# Questions at the binder-facing surface of a 2'-5' RNA ligase

One histidine stands out at this site: it belongs to a His-Val-Thr motif, the hallmark of the enzyme family that includes 2'-5' RNA ligases. The target here is such a ligase, from Nocardioidaceae, and the binder is a 67-residue miniprotein. Structures and outcomes alike are computed: each answer reports a predicted change in binding, and nothing has been measured.

Target sequence: MTIIGVAIPVPDPYGSLLREKRAEFGDPMAETIPSHVTLMPPTEVADGELDAVRGSLERASATLPAFPMRLRGTGTFRPVSPVVFVAVSQGISYTEMLAQCVRDALDSPEPQFPFHPHVTVAHNLDDRSLDRAYEELADFECRFTVSEFALYHHQDDAGWVPQQSFALGAD

Starting binder sequence: LEELIEALRKALDFPNLDPYVRAVLEYLLESVLRFGEGELDPDEIEYIKRIIREARKGGKIRPFQDF

The histidine is the target's His36. In the starting model, the binder's last residue, Phe67, lies against it and against a largely greasy group of target residues that includes Ile33, Pro42 and Trp160. The binder's helices 2 and 3 cover the rest of the site, where the target offers two arginines, Arg70 and Arg72, and an acidic residue, Glu96. Every mutation below is in the binder, and each mutant is compared with the template, meaning the best design so far.

## Around the target's arginines and the Gly91 to Ser93 stretch

Does F35P combined with R50E improve binding to the target?

Result: No, predicted binding is far worse, and the template stays. Phe35, on helix 2, lies against the target's Arg72 and Gly73; Pro35 hardly meets Arg72. Arg50, on helix 3, forms a salt bridge with the target's Glu96, whereas Glu50 sets a like charge near it. That repulsion probably hurts, but the two mutations come together and their shares can't be separated.

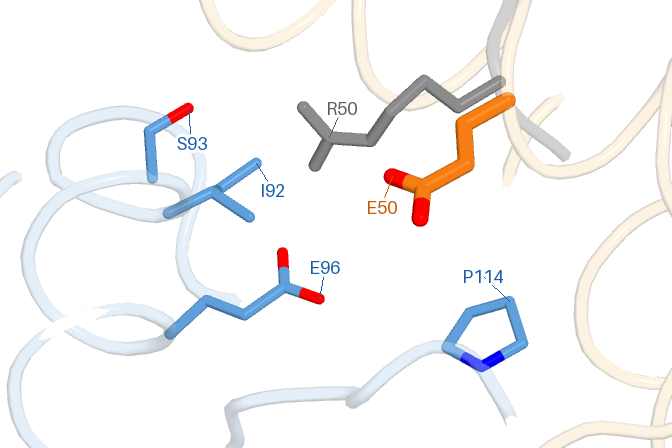
Close-up of R50E with the target's Ile92, Ser93, Glu96 and Pro114; the old side chain is gray, the new one orange and the target's residues blue. Only one of the repeated predictions is pictured each time, with dashes for its possible hydrogen bonds; the text goes by what most predictions agree on, which may be fewer bonds.

When comparing with the template, has the D41Q and E44A version improved binding to the target?

Result: No, binding is predicted to decline, so the template is kept. Asp41, in the loop before helix 3, hydrogen-bonds to the target's Gln90; Gln41 keeps only the packing. Glu44, on helix 3, pairs with the target's Arg70 and Arg72, while Ala44 only grazes Ser89 and Ile92. Alanine may simply be too small to fill this spot, though the pair doesn't show which mutation matters more.

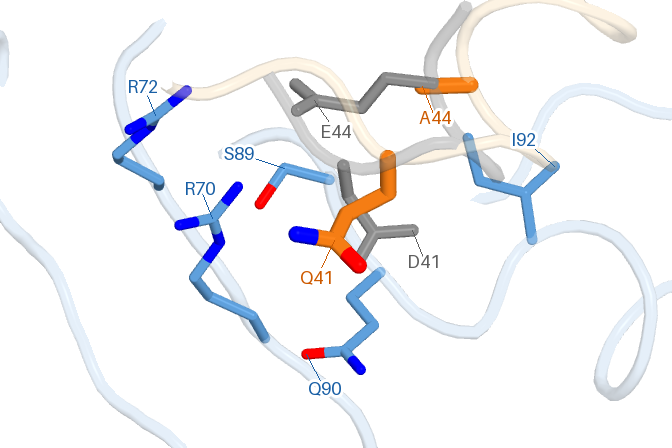
Close-up of E44A and D41Q with the target's Arg70, Arg72, Ser89, Gln90 and Ile92.

Does D41L with D43Y render the binder less effective at binding the target?

Result: Yes, much less effective by prediction; the template is unchanged. Asp43, at the start of helix 3, hydrogen-bonds to the target's backbone at Gly91, Ile92 and Ser93, and to the Ser93 side chain. Tyr43 only rests against Ser93. Leu41 still touches Gln90 but loses the hydrogen bond. The binder's Glu39 gains salt bridges to Arg70 and Arg72, yet the mutant fares badly. Losing the short acidic side chain at 43 is a likely contributor, not a proven one.

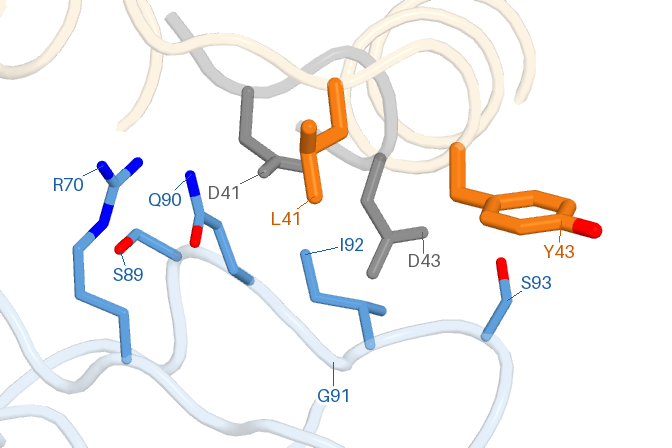
Close-up of D43Y and D41L with the target's Arg70, Ser89, Gln90, Gly91, Ile92 and Ser93.

What's the binding outcome of D43R?

Result: A large predicted reduction, and the template stays. This mutation stands alone. Arg43 lies against the target's Ser93 and Tyr94, and its backbone hydrogen-bonds to Ser93, but the side-chain hydrogen bonds of Asp43 are gone. The neighbouring Asp41 also loses its contact with Gln90. The inference is that a long, positive side chain can't stand in for a short, acidic one here.

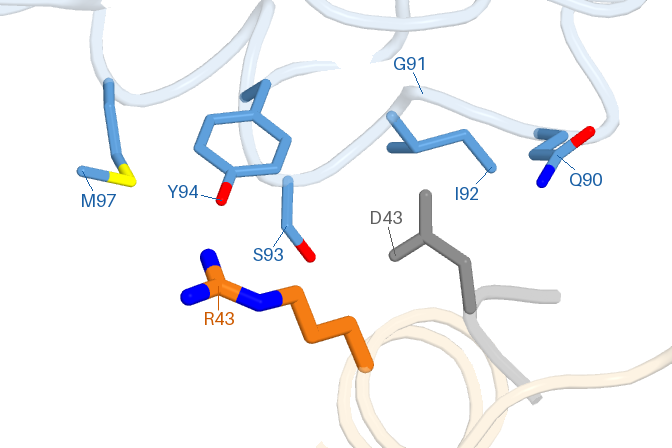
Close-up of D43R with the target's Gln90, Gly91, Ile92, Ser93, Tyr94 and Met97.

Does F35D improve binding to the target?

Result: No, it is predicted to make binding worse, so the template is retained. Asp35 gains a salt bridge with the target's Arg72, which looks attractive on paper. In exchange, the aromatic packing of Phe35 against Arg72 and Gly73 disappears, and the binder's Glu44 loses its salt bridges with Arg70 and Arg72. The new charge pair probably doesn't repay the loss of the large aromatic ring.

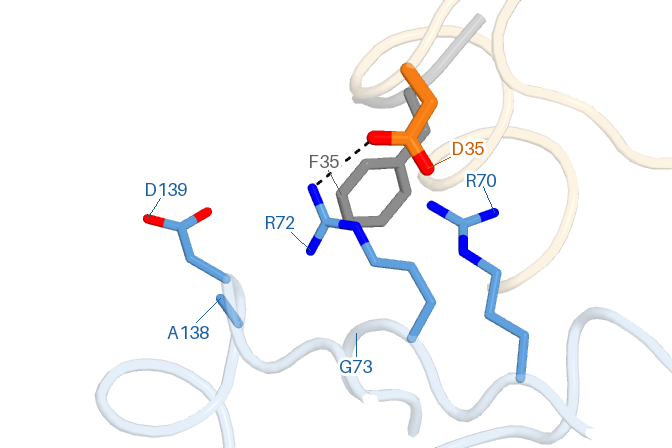
Close-up of F35D with the target's Arg70, Arg72, Gly73, Ala138 and Asp139.

## From the middle of helix 3 to the binder's last residue

When comparing with the template, has the Y47L version improved binding to the target?

Result: No, binding is predicted to be on a par, and the template is kept. Tyr47, on helix 3, lies against the target's Ile92 and His116 and hydrogen-bonds to His116 and to the backbone of Phe115. Leu47 keeps only Ile92. Leucine is still hydrophobic, which may be enough to hold that contact's value.

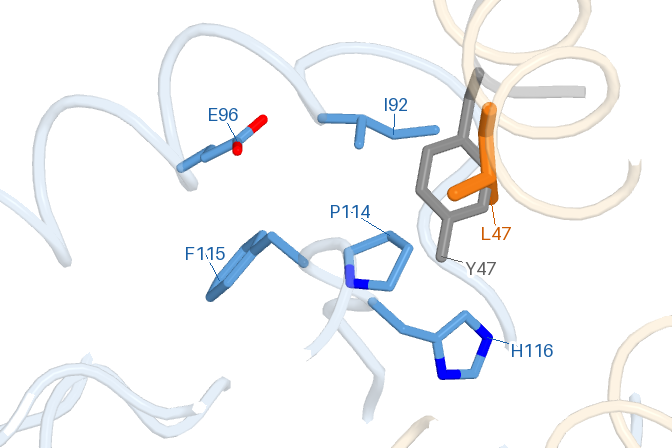
Close-up of Y47L with the target's Ile92, Glu96, Pro114, Phe115 and His116.

Does F67Y render the binder less effective at binding the target?

Result: No; it is predicted to be about equally effective, and the template doesn't change. Phe67 touches nine target residues, from Gly5, Val6 and Ala7 to Trp160. Tyr67 keeps Ile33, Pro42 and Trp160, adds Met29, and its backbone hydrogen-bonds to Arg22, but it gives up the rest, His36 included. Tyrosine is still a large aromatic residue, which plausibly explains why so little changes overall.

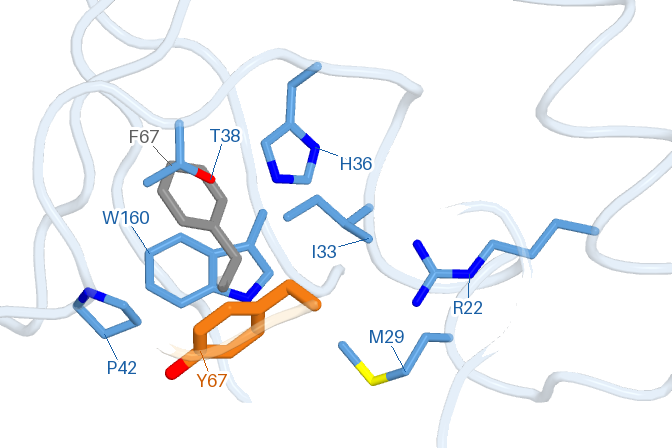
Close-up of F67Y with the target's Arg22, Met29, Ile33, His36, Thr38, Pro42 and Trp160.

What's the binding outcome of E30N plus E46R?

Result: A predicted improvement, so this mutant becomes the new template. The contacts at the two positions don't explain it. On helix 2, residue 30 makes only marginal contact with the target's Tyr134 before and after. On helix 3, residue 46 has no steady contact with the target either way. Elsewhere, the binder's Tyr27 reaches Thr74, and Glu39 gains a salt bridge with Arg72 and a backbone hydrogen bond to Arg70. Neither mutation can be credited alone.

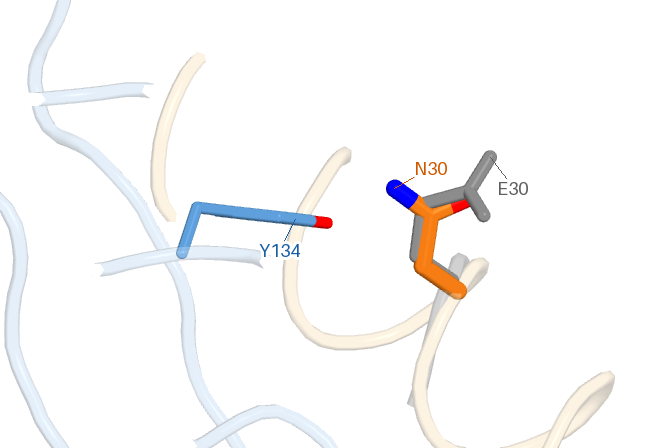
Close-up of E30N with the target's Tyr134.

## Along helix 2

Does Y27H with R34K improve binding to the target?

Result: No, it's predicted to be roughly neutral, and the template with Asn30 and Arg46 stays. Tyr27 lies mid-helix against the target's Thr74, Gly75, Phe85, Ala87 and His116; His27 keeps only Gly75 and Phe85. Lys34 holds on to both contacts of Arg34, the packing against Ala138 and the salt bridge with Asp139. An unchanged positive charge at 34 fits that result, although the pair could hide opposing effects.

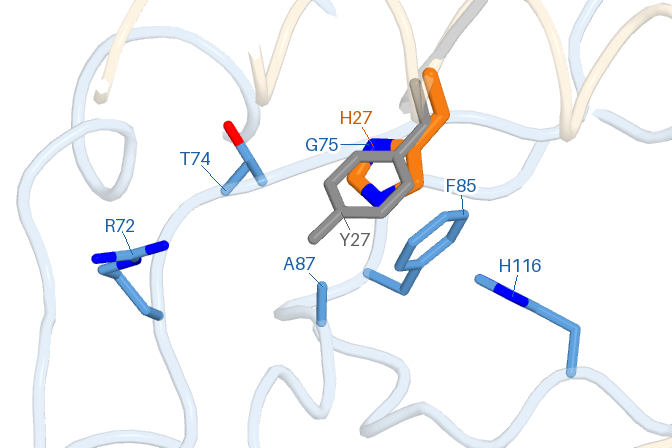
Close-up of Y27H with the target's Arg72, Thr74, Gly75, Phe85, Ala87 and His116.

When comparing with the template, has the A23M and E44A version improved binding to the target?

Result: No, binding is predicted to decline sharply, and the template remains. Met23 keeps the contact of Ala23 with the target's Phe77 and adds Val80. Ala44 again loses the salt bridges to Arg70 and Arg72 and scarcely meets Ser89 and Ile92. The binder's Asp41 takes up a salt bridge with Arg70, while Glu39 loses its hold on both arginines. The small alanine at 44 may contribute, but A23M is never tested alone.

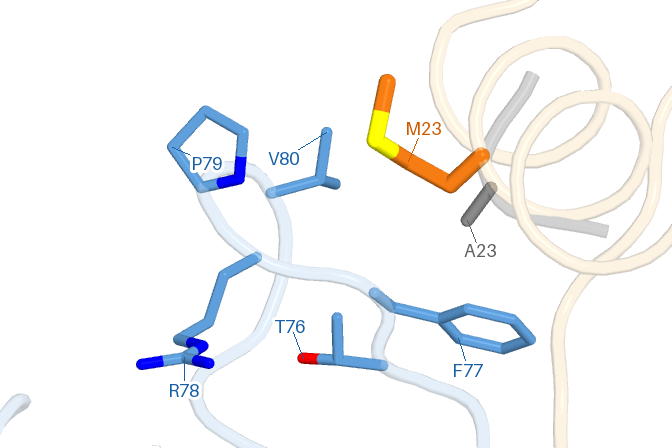
Close-up of A23M with the target's Thr76, Phe77, Arg78, Pro79 and Val80.

Does V24Y render the binder less effective at binding the target?

Result: Yes, far less effective by prediction, so the template is kept. Val24 touches the target's His116; Tyr24 touches His116 and Phe77. The gain is local, and there are losses nearby: the binder's Tyr47 drops its hydrogen bond to His116, and Arg62 loses its contacts with Phe113 and Pro114. The much larger side chain may crowd its neighbours.

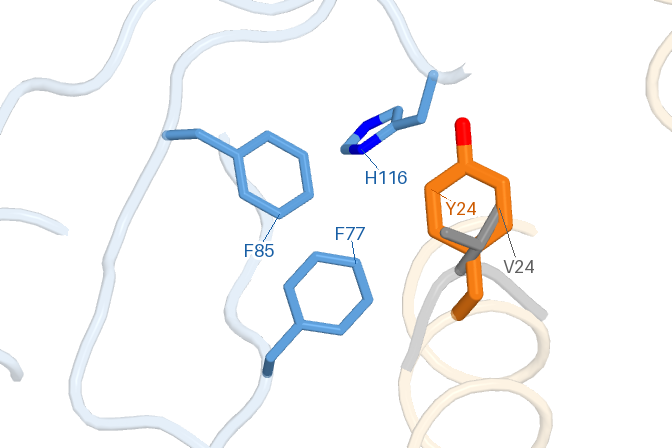
Close-up of V24Y with the target's Phe77, Phe85 and His116.

What's the binding outcome of R34Y together with D41S?

Result: A predicted reduction, and the template stays. Tyr34 still lies against the target's Ala138 and Asp139 and hydrogen-bonds to Asp139, but the salt bridge made by Arg34 is gone. Ser41 swaps the contacts with Gln90 for a hydrogen bond to the backbone of Ser89. Losing the positive charge opposite Asp139 is a reasonable suspect, though D41S may share the blame.

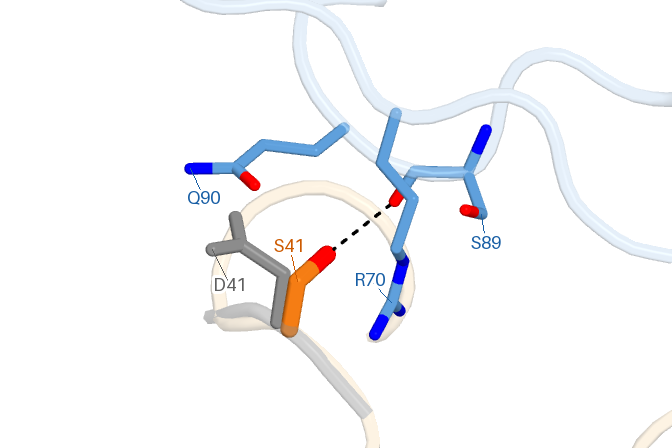
Close-up of D41S with the target's Arg70, Ser89 and Gln90.

Does L28F improve binding to the target?

Result: No, it is predicted to make binding worse; the template is unchanged. Leu28 has no steady contact with the target, and Phe28 gains only a faint one with Ile92. Around it, Tyr27 picks up a hydrogen bond to the backbone of Arg72, but Tyr47 loses its hydrogen bond to His116. The extra bulk may disturb the neighbours more than it helps.

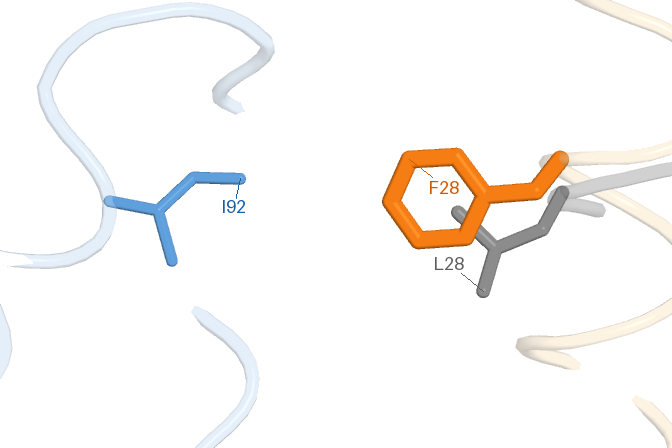
Close-up of L28F with the target's Ile92.

## The C-terminal loop and helix 3

When comparing with the template, has the F64W version improved binding to the target?

Result: No, binding is predicted to be on a par, so the template is retained. Phe64, in the loop near the binder's end, sits against the target's Thr38, Pro41 and Phe115. Trp64 trades these for Phe77, Val83 and His123, with a hydrogen bond to Thr120. The binder's Asp66 gains hydrogen bonds to Thr38 and Thr120 but gives up its salt bridge with Arg22. One aromatic residue replaces another, and the gains and losses seem to cancel.

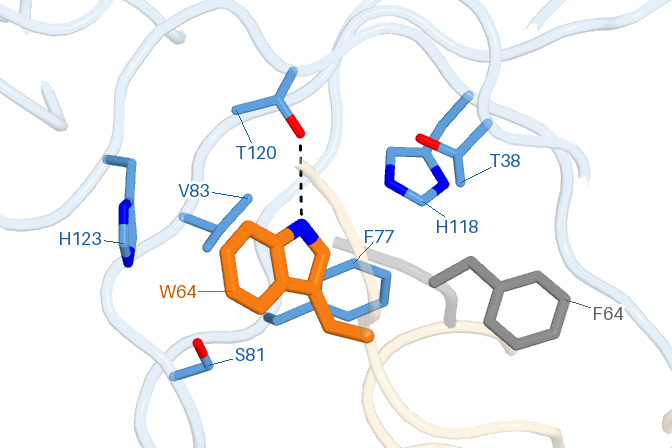
Close-up of F64W with the target's Thr38, Phe77, Ser81, Val83, His118, Thr120 and His123.

Does Y47R render the binder less effective at binding the target?

Result: Yes, less effective by prediction, and the template stays. Arg47 reproduces the contacts of Tyr47: packing against the target's Ile92, and hydrogen bonds to His116 and the backbone of Phe115. Those contacts therefore don't explain the decline. Glu39 does lose its backbone hydrogen bonds to Arg70 and Arg72, and a charged side chain may suit Ile92 less well than a hydrophobic one.

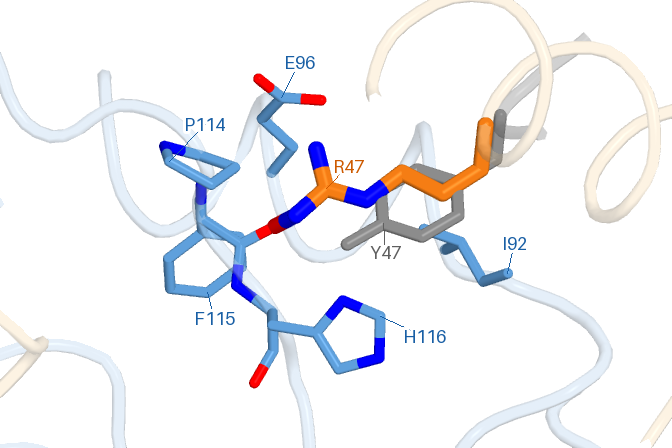
Close-up of Y47R with the target's Ile92, Glu96, Pro114, Phe115 and His116.

What's the binding outcome of F64I?

Result: No meaningful shift is predicted, and the template is kept. Ile64 retains the contact with the target's Phe115 but leaves Thr38 and Pro41. It is smaller than phenylalanine yet still hydrophobic, which may be all this position needs.

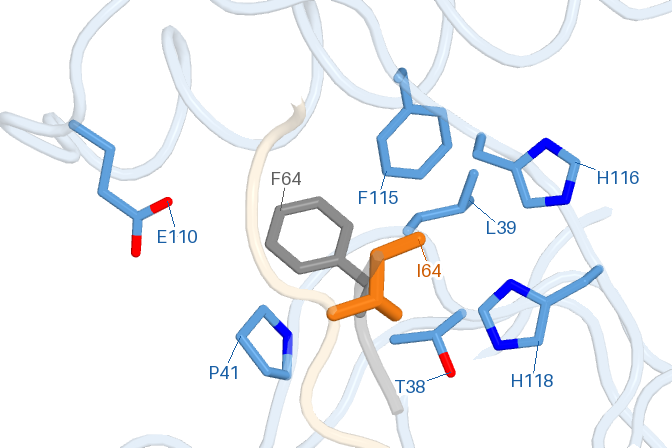
Close-up of F64I with the target's Thr38, Leu39, Pro41, Glu110, Phe115, His116 and His118.

Does E44K improve binding to the target?

Result: Yes, binding is predicted to improve, and this mutant becomes the template. It is a surprising answer, because Glu44 pairs with the target's Arg70 and Arg72, while Lys44 carries their own charge and keeps only Ile92. Glu39 now forms salt bridges with both arginines, which may compensate. Still, the contacts don't fully explain the gain.

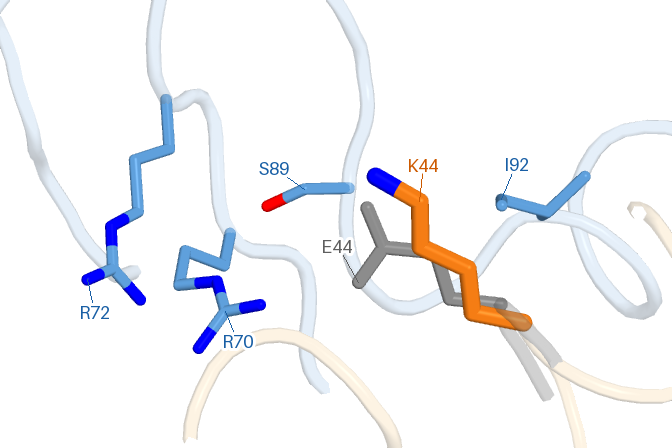
Close-up of E44K with the target's Arg70, Arg72, Ser89 and Ile92.

## The complete interface

The best design carries E30N, E46R and E44K, and is predicted to bind far better than the starting one.

Final binder sequence: LEELIEALRKALDFPNLDPYVRAVLEYLLNSVLRFGEGELDPDKIRYIKRIIREARKGGKIRPFQDF

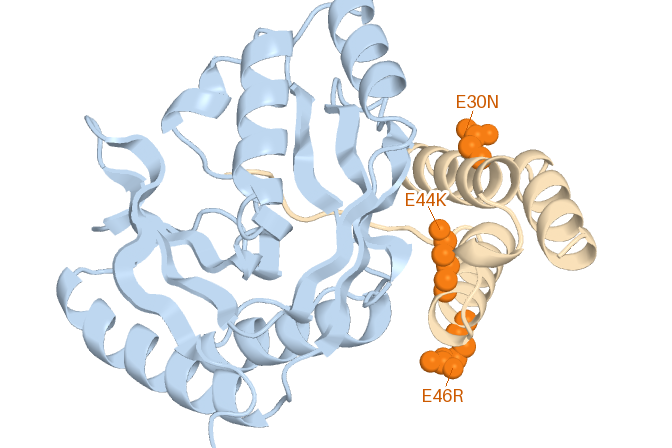
The whole final complex, with the target pale blue, the binder pale orange and the side chains that differ from the start shown as orange spheres.

## What this target wants from a binder

The predictions favor a short acidic residue at binder position 43, facing the target's Gly91 to Ser93 stretch: arginine alone does far worse, and tyrosine also fails, though alongside D41L. They favor an aromatic residue at 35, against Arg72 and Gly73, since aspartate is worse even with a new salt bridge.

At the binder's end, position 67 suits a large aromatic, with phenylalanine and tyrosine about equal. Position 64 accepts phenylalanine, tryptophan or isoleucine, so hydrophobic character seems to matter more than shape. Position 47 tolerates tyrosine or leucine but not arginine.

Charge needs care. A positive residue at 34 suits Asp139, and one at 50 suits Glu96, though the evidence at both comes from paired mutations. At 44, lysine is favored over glutamate, while alanine appears only in losing pairs; acidic Glu39 can serve the two arginines instead. Asp41 is worth keeping, but its replacements were never tested alone.

On helix 2, the predictions advise against added bulk at 24 and 28, and leave methionine at 23 unresolved. The gain from E30N with E46R is a reminder that positions with little or no contact can matter too, for reasons the contacts don't reveal.